# Tuning an antibody Fv against ribosome-binding factor A

Target, ribosome-binding factor A from Entomospira: MNTRRQQRLASTIEQTIMLAISQGEIKDPRVKSEIVITEIDLARDMSQVKVYVGSYLSKDELERAVEGLNSASGLMRSILGRVLQTKQTPRPIFIMDERLKEGFYLGKKIVQANRAAGITEEDVKKAQAEGFGQE

Starting Fv, with heavy (H:) and light (L:) chains each numbered sequentially: VH: QVQLQESGAELVRPGASVKLSCKASGYTIADYMMNWVKQRPGQGLEWIGNIIPYRDSINYNQKFKDKATLTVDKSSNTAYIQLSSPTSEDSAVYYCTRPTVPSPYWGQGTTLTVSA VL: DIQLTQSPALMSASPGEKVTMTCSASSSISSVYWYQQKPRSSPKPWIYLTSKLVSGVPARFSGSGSGTSYSLTISSMEAEDAATYYCQQVYGSRRTFGGGTKLELK

Folding the sequences together gives this model.
């Protein structure tokens, strides 16, 4: 698979997963709309796709969200299959973005990803006030 | 198999509250987001708001916050929009639409006419 | 709320002409949907995820864009393409529409 094709597929996967989350297609209560994708790593053989996620939420809340996303991996794979129209639909594996120790860099990626996913500053403040990030 | 069947055309007097319905078949309405859209004759599409029943989430366009009330009845698998104190400016076609990947489902629209 | 501004509000094209219309977002978004609507009909989903055609949409249609700037293009205008086209922001809880571009046959 050439680099342009892999990039197009990865972009489509990212857009599809973000859309499914934002539309409430994943019912697990640990999965919040404030979760964003920071990186996609699509296996060359299309067997799986690693989906790195970040959030302004607390680390514990993000870990629970990742657990919820992985428990819904079969549903998410089915959703991807409706869009990709490839012979093989990769199995998504959700991973917390561990670059948290570089908080400034991750914070910039999260701000950029929030804007792309339609997550506003008001949405973030509301989630933080409800204890998703603190307290 | 997924279908959204909206209620029939309504003619109401100003001030008489009206409730329009959108009955879902082929899926459980309470498990998905439902959007409502208004279109006045010869004008564009206006997003009114949405409801995500299983998250207890209702979001309104600020323009419609004091006009529209969105609800879902799980037992009848039906979404509703209630319009308070209708005026002639509320005369429009009202659509329900369920976003999904890849292509959203749309109801056929309900024409509401508010007589002057 | 993210505002979508469509341009032009009204345009016309002769058969065979290339048509391009735009949808600008007030802040960066990940993707848009496009709808086609003819008089007395409900809006029809036309393009999803910015560039993917809904089943049954003619191949002369295409979509592109990223960030704040999106477009719908018809490579060669046909009479049946005369309609109003709407873009929609589909991410997050708020699902606002652009004001529409009415495309007429010249």
């Amino acid at each position: 698979m050439n680099t342009r094709r892999q990039q197009r597929l990865a972009s489509t996967i990212e857009q599809t997963i973000m859309l499914a989350i934002s539309q409430g297609e994943i019912k697990d209560p640990r999965v919040k709309s404030e979760i964003v994708i920071t990186e996609i790593d699509l296996a060359r053989d299309m067997s799986q796709v690693k989906v790195y996620v970040g959030s302004y939420l607390s680390k514990d809340e993000l870990e629970r969200a990742v657990e919820g996303l992985n428990s819904a991996s079969g549903l998410m794979r089915s959703i991807l299959g409706r869009v990709l129209q490839t012979k093989q639909t990769p199995r998504p594996i959700f991973i917390m973005d561990e670059r948290l120790k570089e908080g400034f860099y991750l914070g910039k990626k999260i701000v950029q990803a929030n804007r792309a996913a339609g997550i506003t500053e008001e949405d973030v403040k509301k989630a933080q006030a409800e204890g998703f990030g603190q307290e | 198999q997924v279908q959204l069947q909206e209620s029939g055309a309504e003619l109401v007097r100003p001030g008489a509250s009206v409730k329009l319905s959108c009955k879902a078949s082929g899926y459980t309405i309470a498990d998905y987001m439902m959007n409502w859209v208004k279109q006045r004759p010869g004008q564009g599409l206006e997003w009114i708001g949405n409801i995500i029943p299983y998250r207890d989430s209702i979001n309104y366009n600020q323009k419609f916050k004091d006009k529209a009330t969105l609800t879902v009845d799980k037992s009848s698998n039906t979404a509703y929009i209630q319009l308070s104190s209708p005026t002639s400016e509320d005369s429009a076609v009202y659509y329900c639409t369920r976003p999904t990947v890849p292509s959203p489902y749309w109801g056929q629209g309900t024409t509401l006419t508010v007589s002057a | 709320d993210i505002q979508l501004t469509q341009s032009p509000a009204l345009m016309s094209a002769s058969p065979g002409e290339k048509v391009t219309m735009t949808c600008s977002a007030s802040s960066s978004i990940s993707s848009v949907y496009w709808y086609q609507q003819k008089p007395r009909s409900s809006p029809k989903p036309w393009i999803y995820l910015t560039s993917k055609l809904v089943s049954g949409v003619p191949a002369r249609f295409s979509g592109s864009g990223s960030g704040t700037s999106y477009s719908l293009t018809i490579s060669s205008m046909e009479a049946e393409d005369a309609a109003t086209y709407y873009c929609q922001q589909v991410y997050g809880s708020r699902r606002t529409f652009g004001g529409g571009t009415k495309l007429e046959l010249k």

Every structure and outcome here is a computer prediction, with no experiment to confirm it.

## Mutant 1

Problem: Would L:Y33S/L:V90I hurt the binder's predicted grip?

Solution: Yes, severely. L:Tyr33 in CDR-L1 and L:Val90 in CDR-L3 both rest on the target's helical Leu19. Isoleucine keeps that contact and adds a backbone hydrogen bond to target Ser22, but serine holds nothing steadily. Losing the ring may be the cost, though the changes are not tested separately.

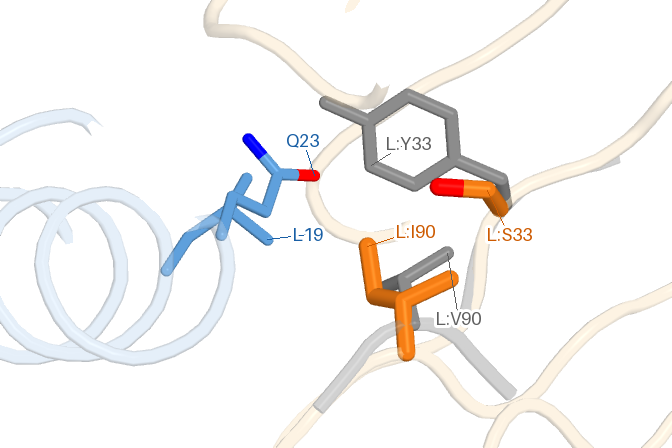
L:Y33S/L:V90I near target Leu19 and Gln23, with old side chains gray, new ones orange and target residues blue. Dashes in these pictures mark polar contacts in a single prediction; the description keeps to bonds found in a majority of the models.

## Mutant 2

Problem: Would L:L49N make predicted binding worse or better?

Solution: Much worse. L:Leu49 in CDR-L2 lies against target Gln15, whereas asparagine leaves the complex without a reliable pose. A polar amide probably suits this spot poorly.

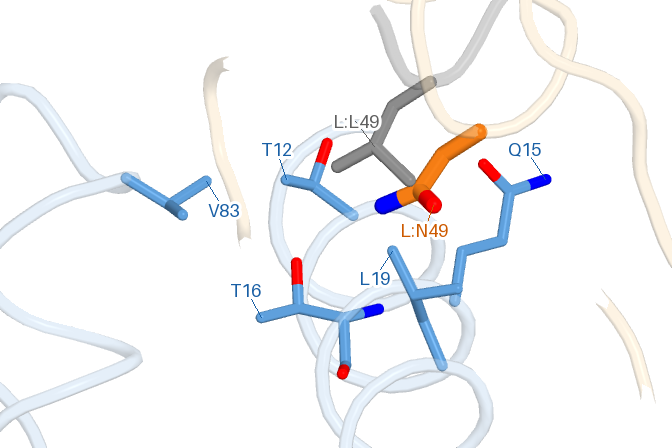
L:L49N with target Gln15, Leu19 and Val83.

## Mutant 3

Problem: Is L:Y91K predicted to outperform the baseline?

Solution: No, it falls far short. L:Tyr91 in CDR-L3 covers target Met18, Leu19 and Ala117 and hydrogen-bonds to the Gln15 backbone. Lysine yields no dependable pose, perhaps because a flexible, charged chain cannot replace a ring on this nonpolar patch.

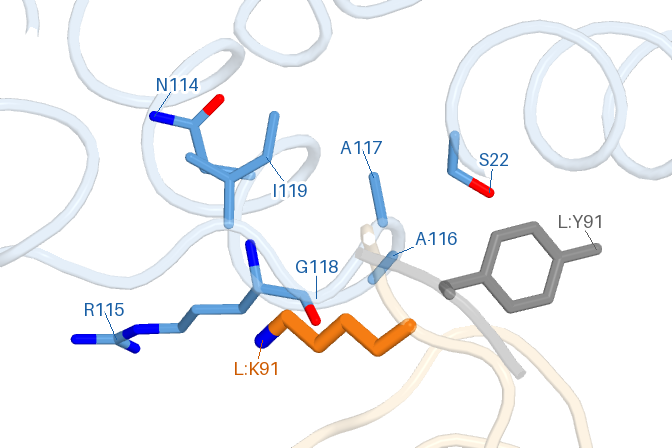
L:Y91K laid onto the earlier pose, near target Ser22 and Ala117.

## Mutant 4

Problem: Which should bind more tightly, H:Y54R/L:Y33G or the baseline?

Solution: The baseline, by a wide predicted margin. H:Tyr54 in CDR-H2 leans on target loop residues Gly24 and Lys27 and hydrogen-bonds to the Gly24 backbone, while L:Tyr33 covers target Leu19. With both rings gone, no trustworthy pose emerges, and either loss could be responsible.

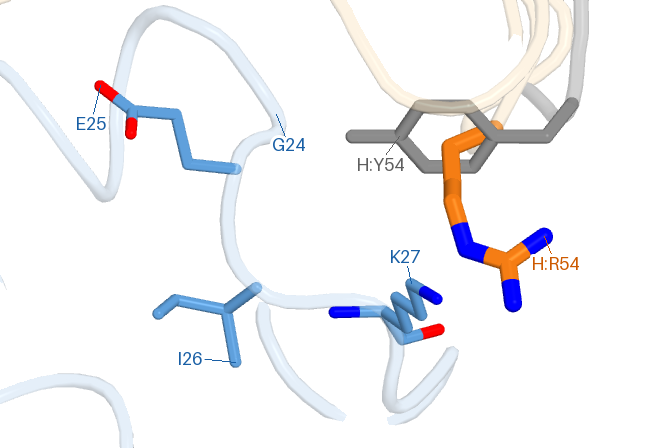
H:Y54R beside target Gly24 through Lys27.

## Mutant 5

Problem: Where does H:P102I land relative to the baseline?

Solution: Above it in the prediction, so it becomes the baseline. In CDR-H3, proline touches only target Arg82, while isoleucine also reaches Val83, a plausible hydrophobic gain. H:Tyr54 picks up target Ile26 and Asp28, though some contacts lapse, including L:Tyr48 on target Val83.

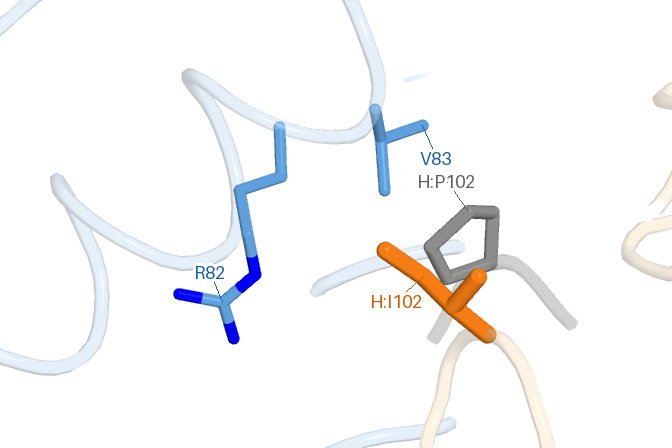
H:P102I with target Arg82 and Val83.

## Mutant 6

Problem: Would L:Y91H weaken the modelled grip?

Solution: Yes. Tyrosine now sits on target Leu19 and Ala117, but histidine meets only Gly118, and L:Val90 loses target Gln23. The smaller, more polar ring seems to cover this patch less well.

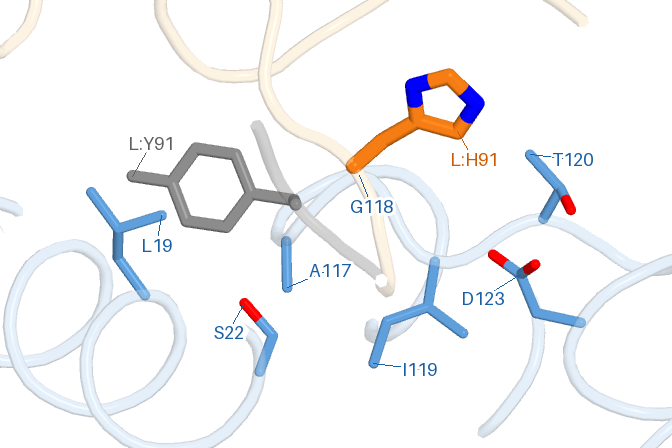
L:Y91H near target Leu19, Ala117 and Gly118.

## Mutant 7

Problem: Would H:P99T make computed binding worse or better?

Solution: Much worse. Threonine lies against target Gln23 just as proline does, yet the pose shifts and H:Tyr54 loses target Asp28. Proline's rigidity may hold CDR-H3 in shape.

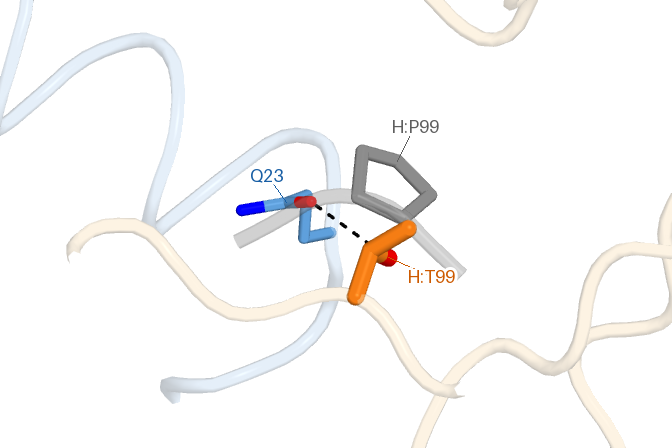
H:P99T with target Gln23.

## Mutant 8

Problem: Is it fair to expect H:Y32F/H:Y54L to outperform the baseline?

Solution: No, it is predicted to underperform. H:Tyr32 in CDR-H1 only grazes the target loop, and phenylalanine settles against Glu25. However, H:Leu54 retains only target Lys27, giving up tyrosine's wider coverage and its hydrogen bonds to the Gly24 and Ile26 backbones. That loss likely outweighs the gain.

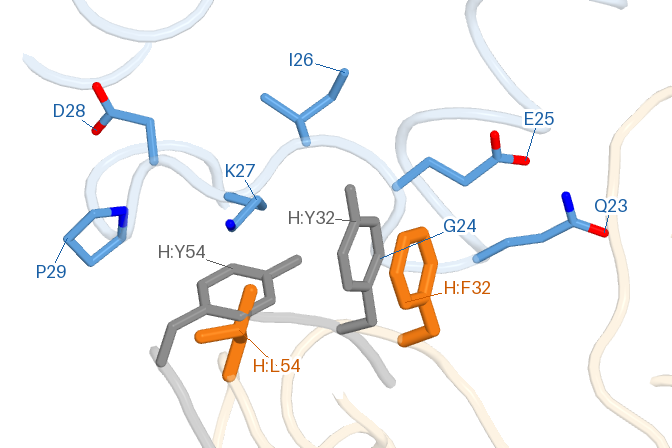
H:Y32F/H:Y54L along target Gln23 through Pro29.

## Mutant 9

Problem: Comparing H:P99R/L:R95K with the baseline, which binds more tightly in the model?

Solution: The baseline, by far. H:Arg99 adds a hydrogen bond to target Gln23, and L:Lys95 in CDR-L3 preserves arginine's bond to the target Ser22 backbone. These contacts do not explain the drop. Losing proline again is a suspect, as are lapsed contacts such as L:Leu49 on target Leu19.

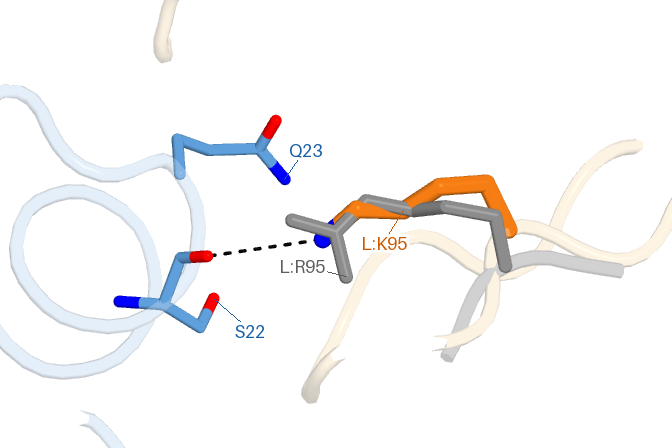
L:R95K with target Ser22 and Gln23.

## Mutant 10

Problem: Where does H:Y54S/L:L49F fall against the baseline?

Solution: Below it, as computed. H:Ser54 keeps a hydrogen bond to the target Gly24 backbone but none of tyrosine's packing. L:Phe49 retains target Gln15 and Leu19 and trades Val83 for Thr12 and Thr16. Broader helix contact apparently cannot offset the lost loop contact, though neither change is isolated.

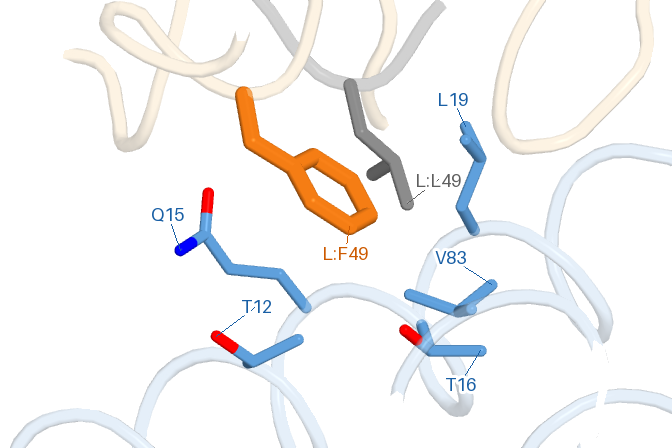
L:L49F with target Thr12, Gln15, Thr16, Leu19 and Val83.

## Mutant 11

Problem: Would L:S30Y/L:S93N loosen the predicted grip?

Solution: No, it should tighten it, and both changes enter the baseline. In CDR-L1, L:Tyr30 packs against target Ala116 where serine made hydrogen bonds. In CDR-L3, L:Asn93 hydrogen-bonds to target Ser33 where serine bonded to Asp123. L:Arg95 also gains a bond to target Gln23, while L:Tyr91 moves from Leu19 to Ala116. The credit cannot be divided.

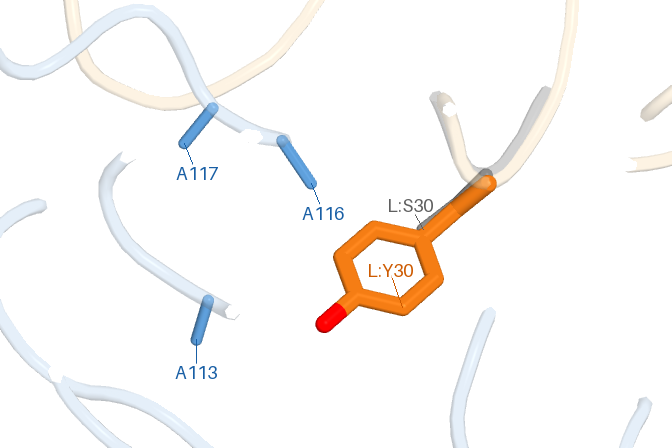
L:S30Y with target Ala113, Ala116 and Ala117.

## Mutant 12

Problem: Would L:L49Y/L:Y91M leave modelled binding worse or better?

Solution: Far worse. L:Tyr49 exchanges target Val83 for Thr12. L:Met91 leaves target Ala117 for Gln112 and Ala113, keeping Ala116, which L:Tyr30 loses. Both positions may need a particular shape as well as nonpolar surface.

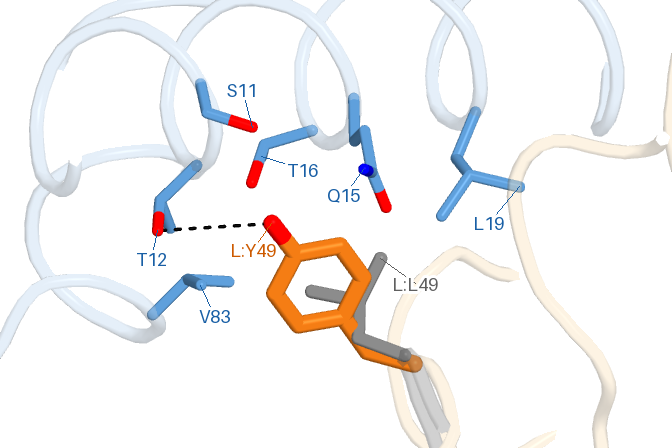
L:L49Y near target Thr12, Gln15, Leu19 and Val83.

## Mutant 13

Problem: Does H:I102P outperform the baseline in the prediction?

Solution: No, it underperforms. Restored proline keeps target Arg82 but drops Val83, and H:Tyr54 lets go of target Ile26 and Asp28. This mirrors mutant 5 and supports isoleucine's contribution.

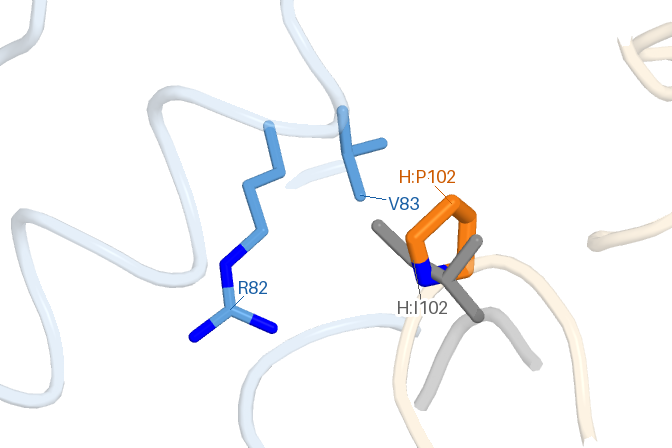
H:I102P with target Arg82 and Val83.

## Mutant 14

Problem: Which is expected to bind more tightly, H:D31G/L:L49P or the baseline?

Solution: The baseline. Glycine removes the salt bridge from H:Asp31 in CDR-H1 to target Lys27. Proline only brushes target Gln15 and Leu19, where leucine packs against both and Val83. Either loss could account for the decline.

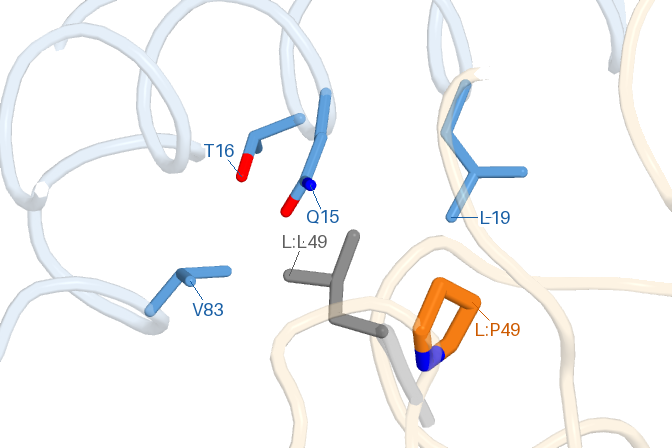
L:L49P with target Gln15, Leu19 and Val83.

## Mutant 15

Problem: Where does L:K52L stand relative to the baseline?

Solution: About level in the model, so lysine stays. L:Lys52 in CDR-L2 rests on target Val83, which leucine hardly reaches. Neither that contact nor the charge appears essential.

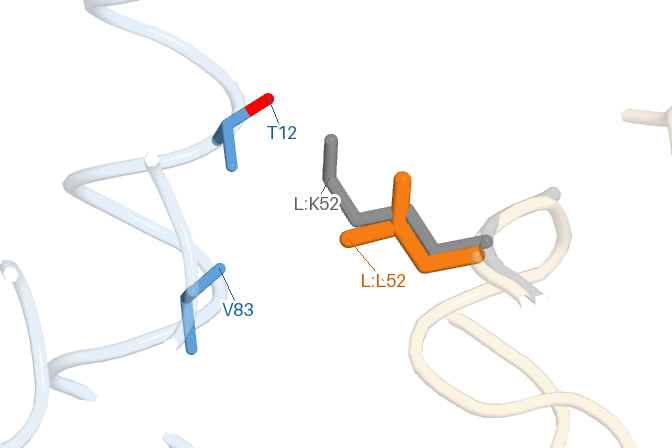
L:K52L with target Thr12 and Val83.

## Mutant 16

Problem: Would H:Y32R/L:Y30S hurt the computed grip?

Solution: No, it is predicted to improve it, and this becomes the baseline. H:Arg32, like tyrosine, only skims target Gly24 and Glu25, now with Lys27 too. L:Ser30 swaps the ring's contact with target Ala116 for a backbone hydrogen bond to Gln15. Arginine might be attracted to Glu25, but no salt bridge appears, and the contacts leave the gain largely unexplained.

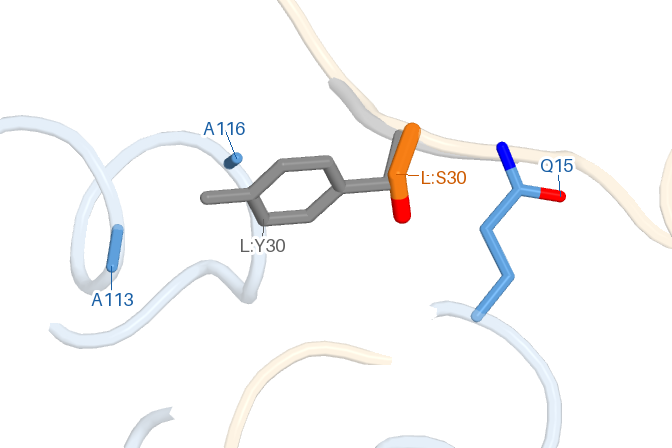
L:Y30S with target Gln15, Ala113 and Ala116.

## Mutant 17

Problem: Would H:T100V make predicted binding worse or better?

Solution: Much worse. H:Thr100 in CDR-H3 hydrogen-bonds through its backbone to target Gln23, while valine scarcely meets Gln23 or Glu25. L:Tyr33 and L:Val90 lose target Gln23 too, and L:Leu49 loses Leu19. Since the two side chains are similar in size, threonine's hydroxyl may help organize this region.

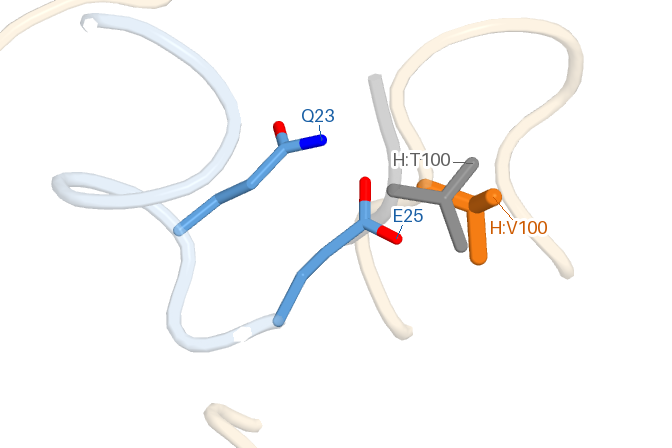
H:T100V with target Gln23 and Glu25.

## What the predictions favor

The best design is mutant 16, which carries H:Y32R/H:P102I/L:S93N relative to the start. It has a confidently modelled interface and is predicted to bind far better than the starting Fv.

Final sequence: VH: QVQLQESGAELVRPGASVKLSCKASGYTIADRMMNWVKQRPGQGLEWIGNIIPYRDSINYNQKFKDKATLTVDKSSNTAYIQLSSPTSEDSAVYYCTRPTVISPYWGQGTTLTVSA VL: DIQLTQSPALMSASPGEKVTMTCSASSSISSVYWYQQKPRSSPKPWIYLTSKLVSGVPARFSGSGSGTSYSLTISSMEAEDAATYYCQQVYGNRRTFGGGTKLELK

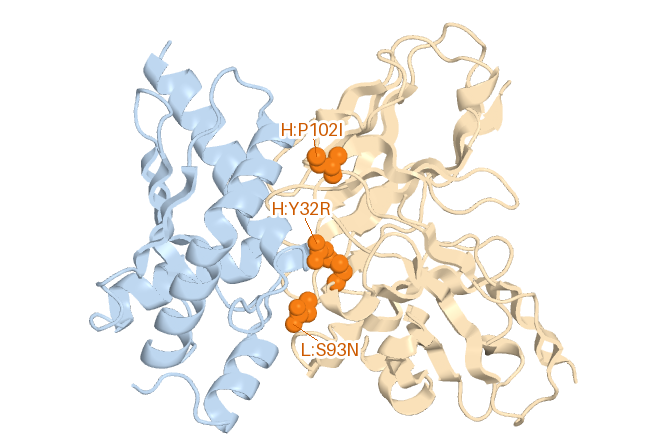
The final complex, with the target pale blue, the binder pale orange and side chains that differ from the start as orange spheres.

On the target helix bearing Leu19 and Gln23, the predictions favor nonpolar cover from L:Tyr33, L:Leu49, L:Val90 and H:Val101, with hydrogen bonds to Gln23 from L:Tyr33, L:Arg95 and the H:Thr100 backbone. Rigid H:Pro99 and polar H:Thr100 each do far better than the replacements tried.

Along the target loop from Gly24 to Asp28, they favor H:Tyr54, which combines broad packing with hydrogen bonds, alongside acidic H:Asp31 facing Lys27. This evidence comes only from paired changes. Single changes support hydrophobic H:Ile102 against target Arg82 and Val83, and aromatic L:Tyr91 near target Ala117.

There appears to be more freedom at L:Lys52, L:Ser30 and H:Arg32. The predictions argue against stripping away the interface tyrosines, putting asparagine in place of L:Leu49, or giving up H:Pro99, even when the replacement offers an extra hydrogen bond.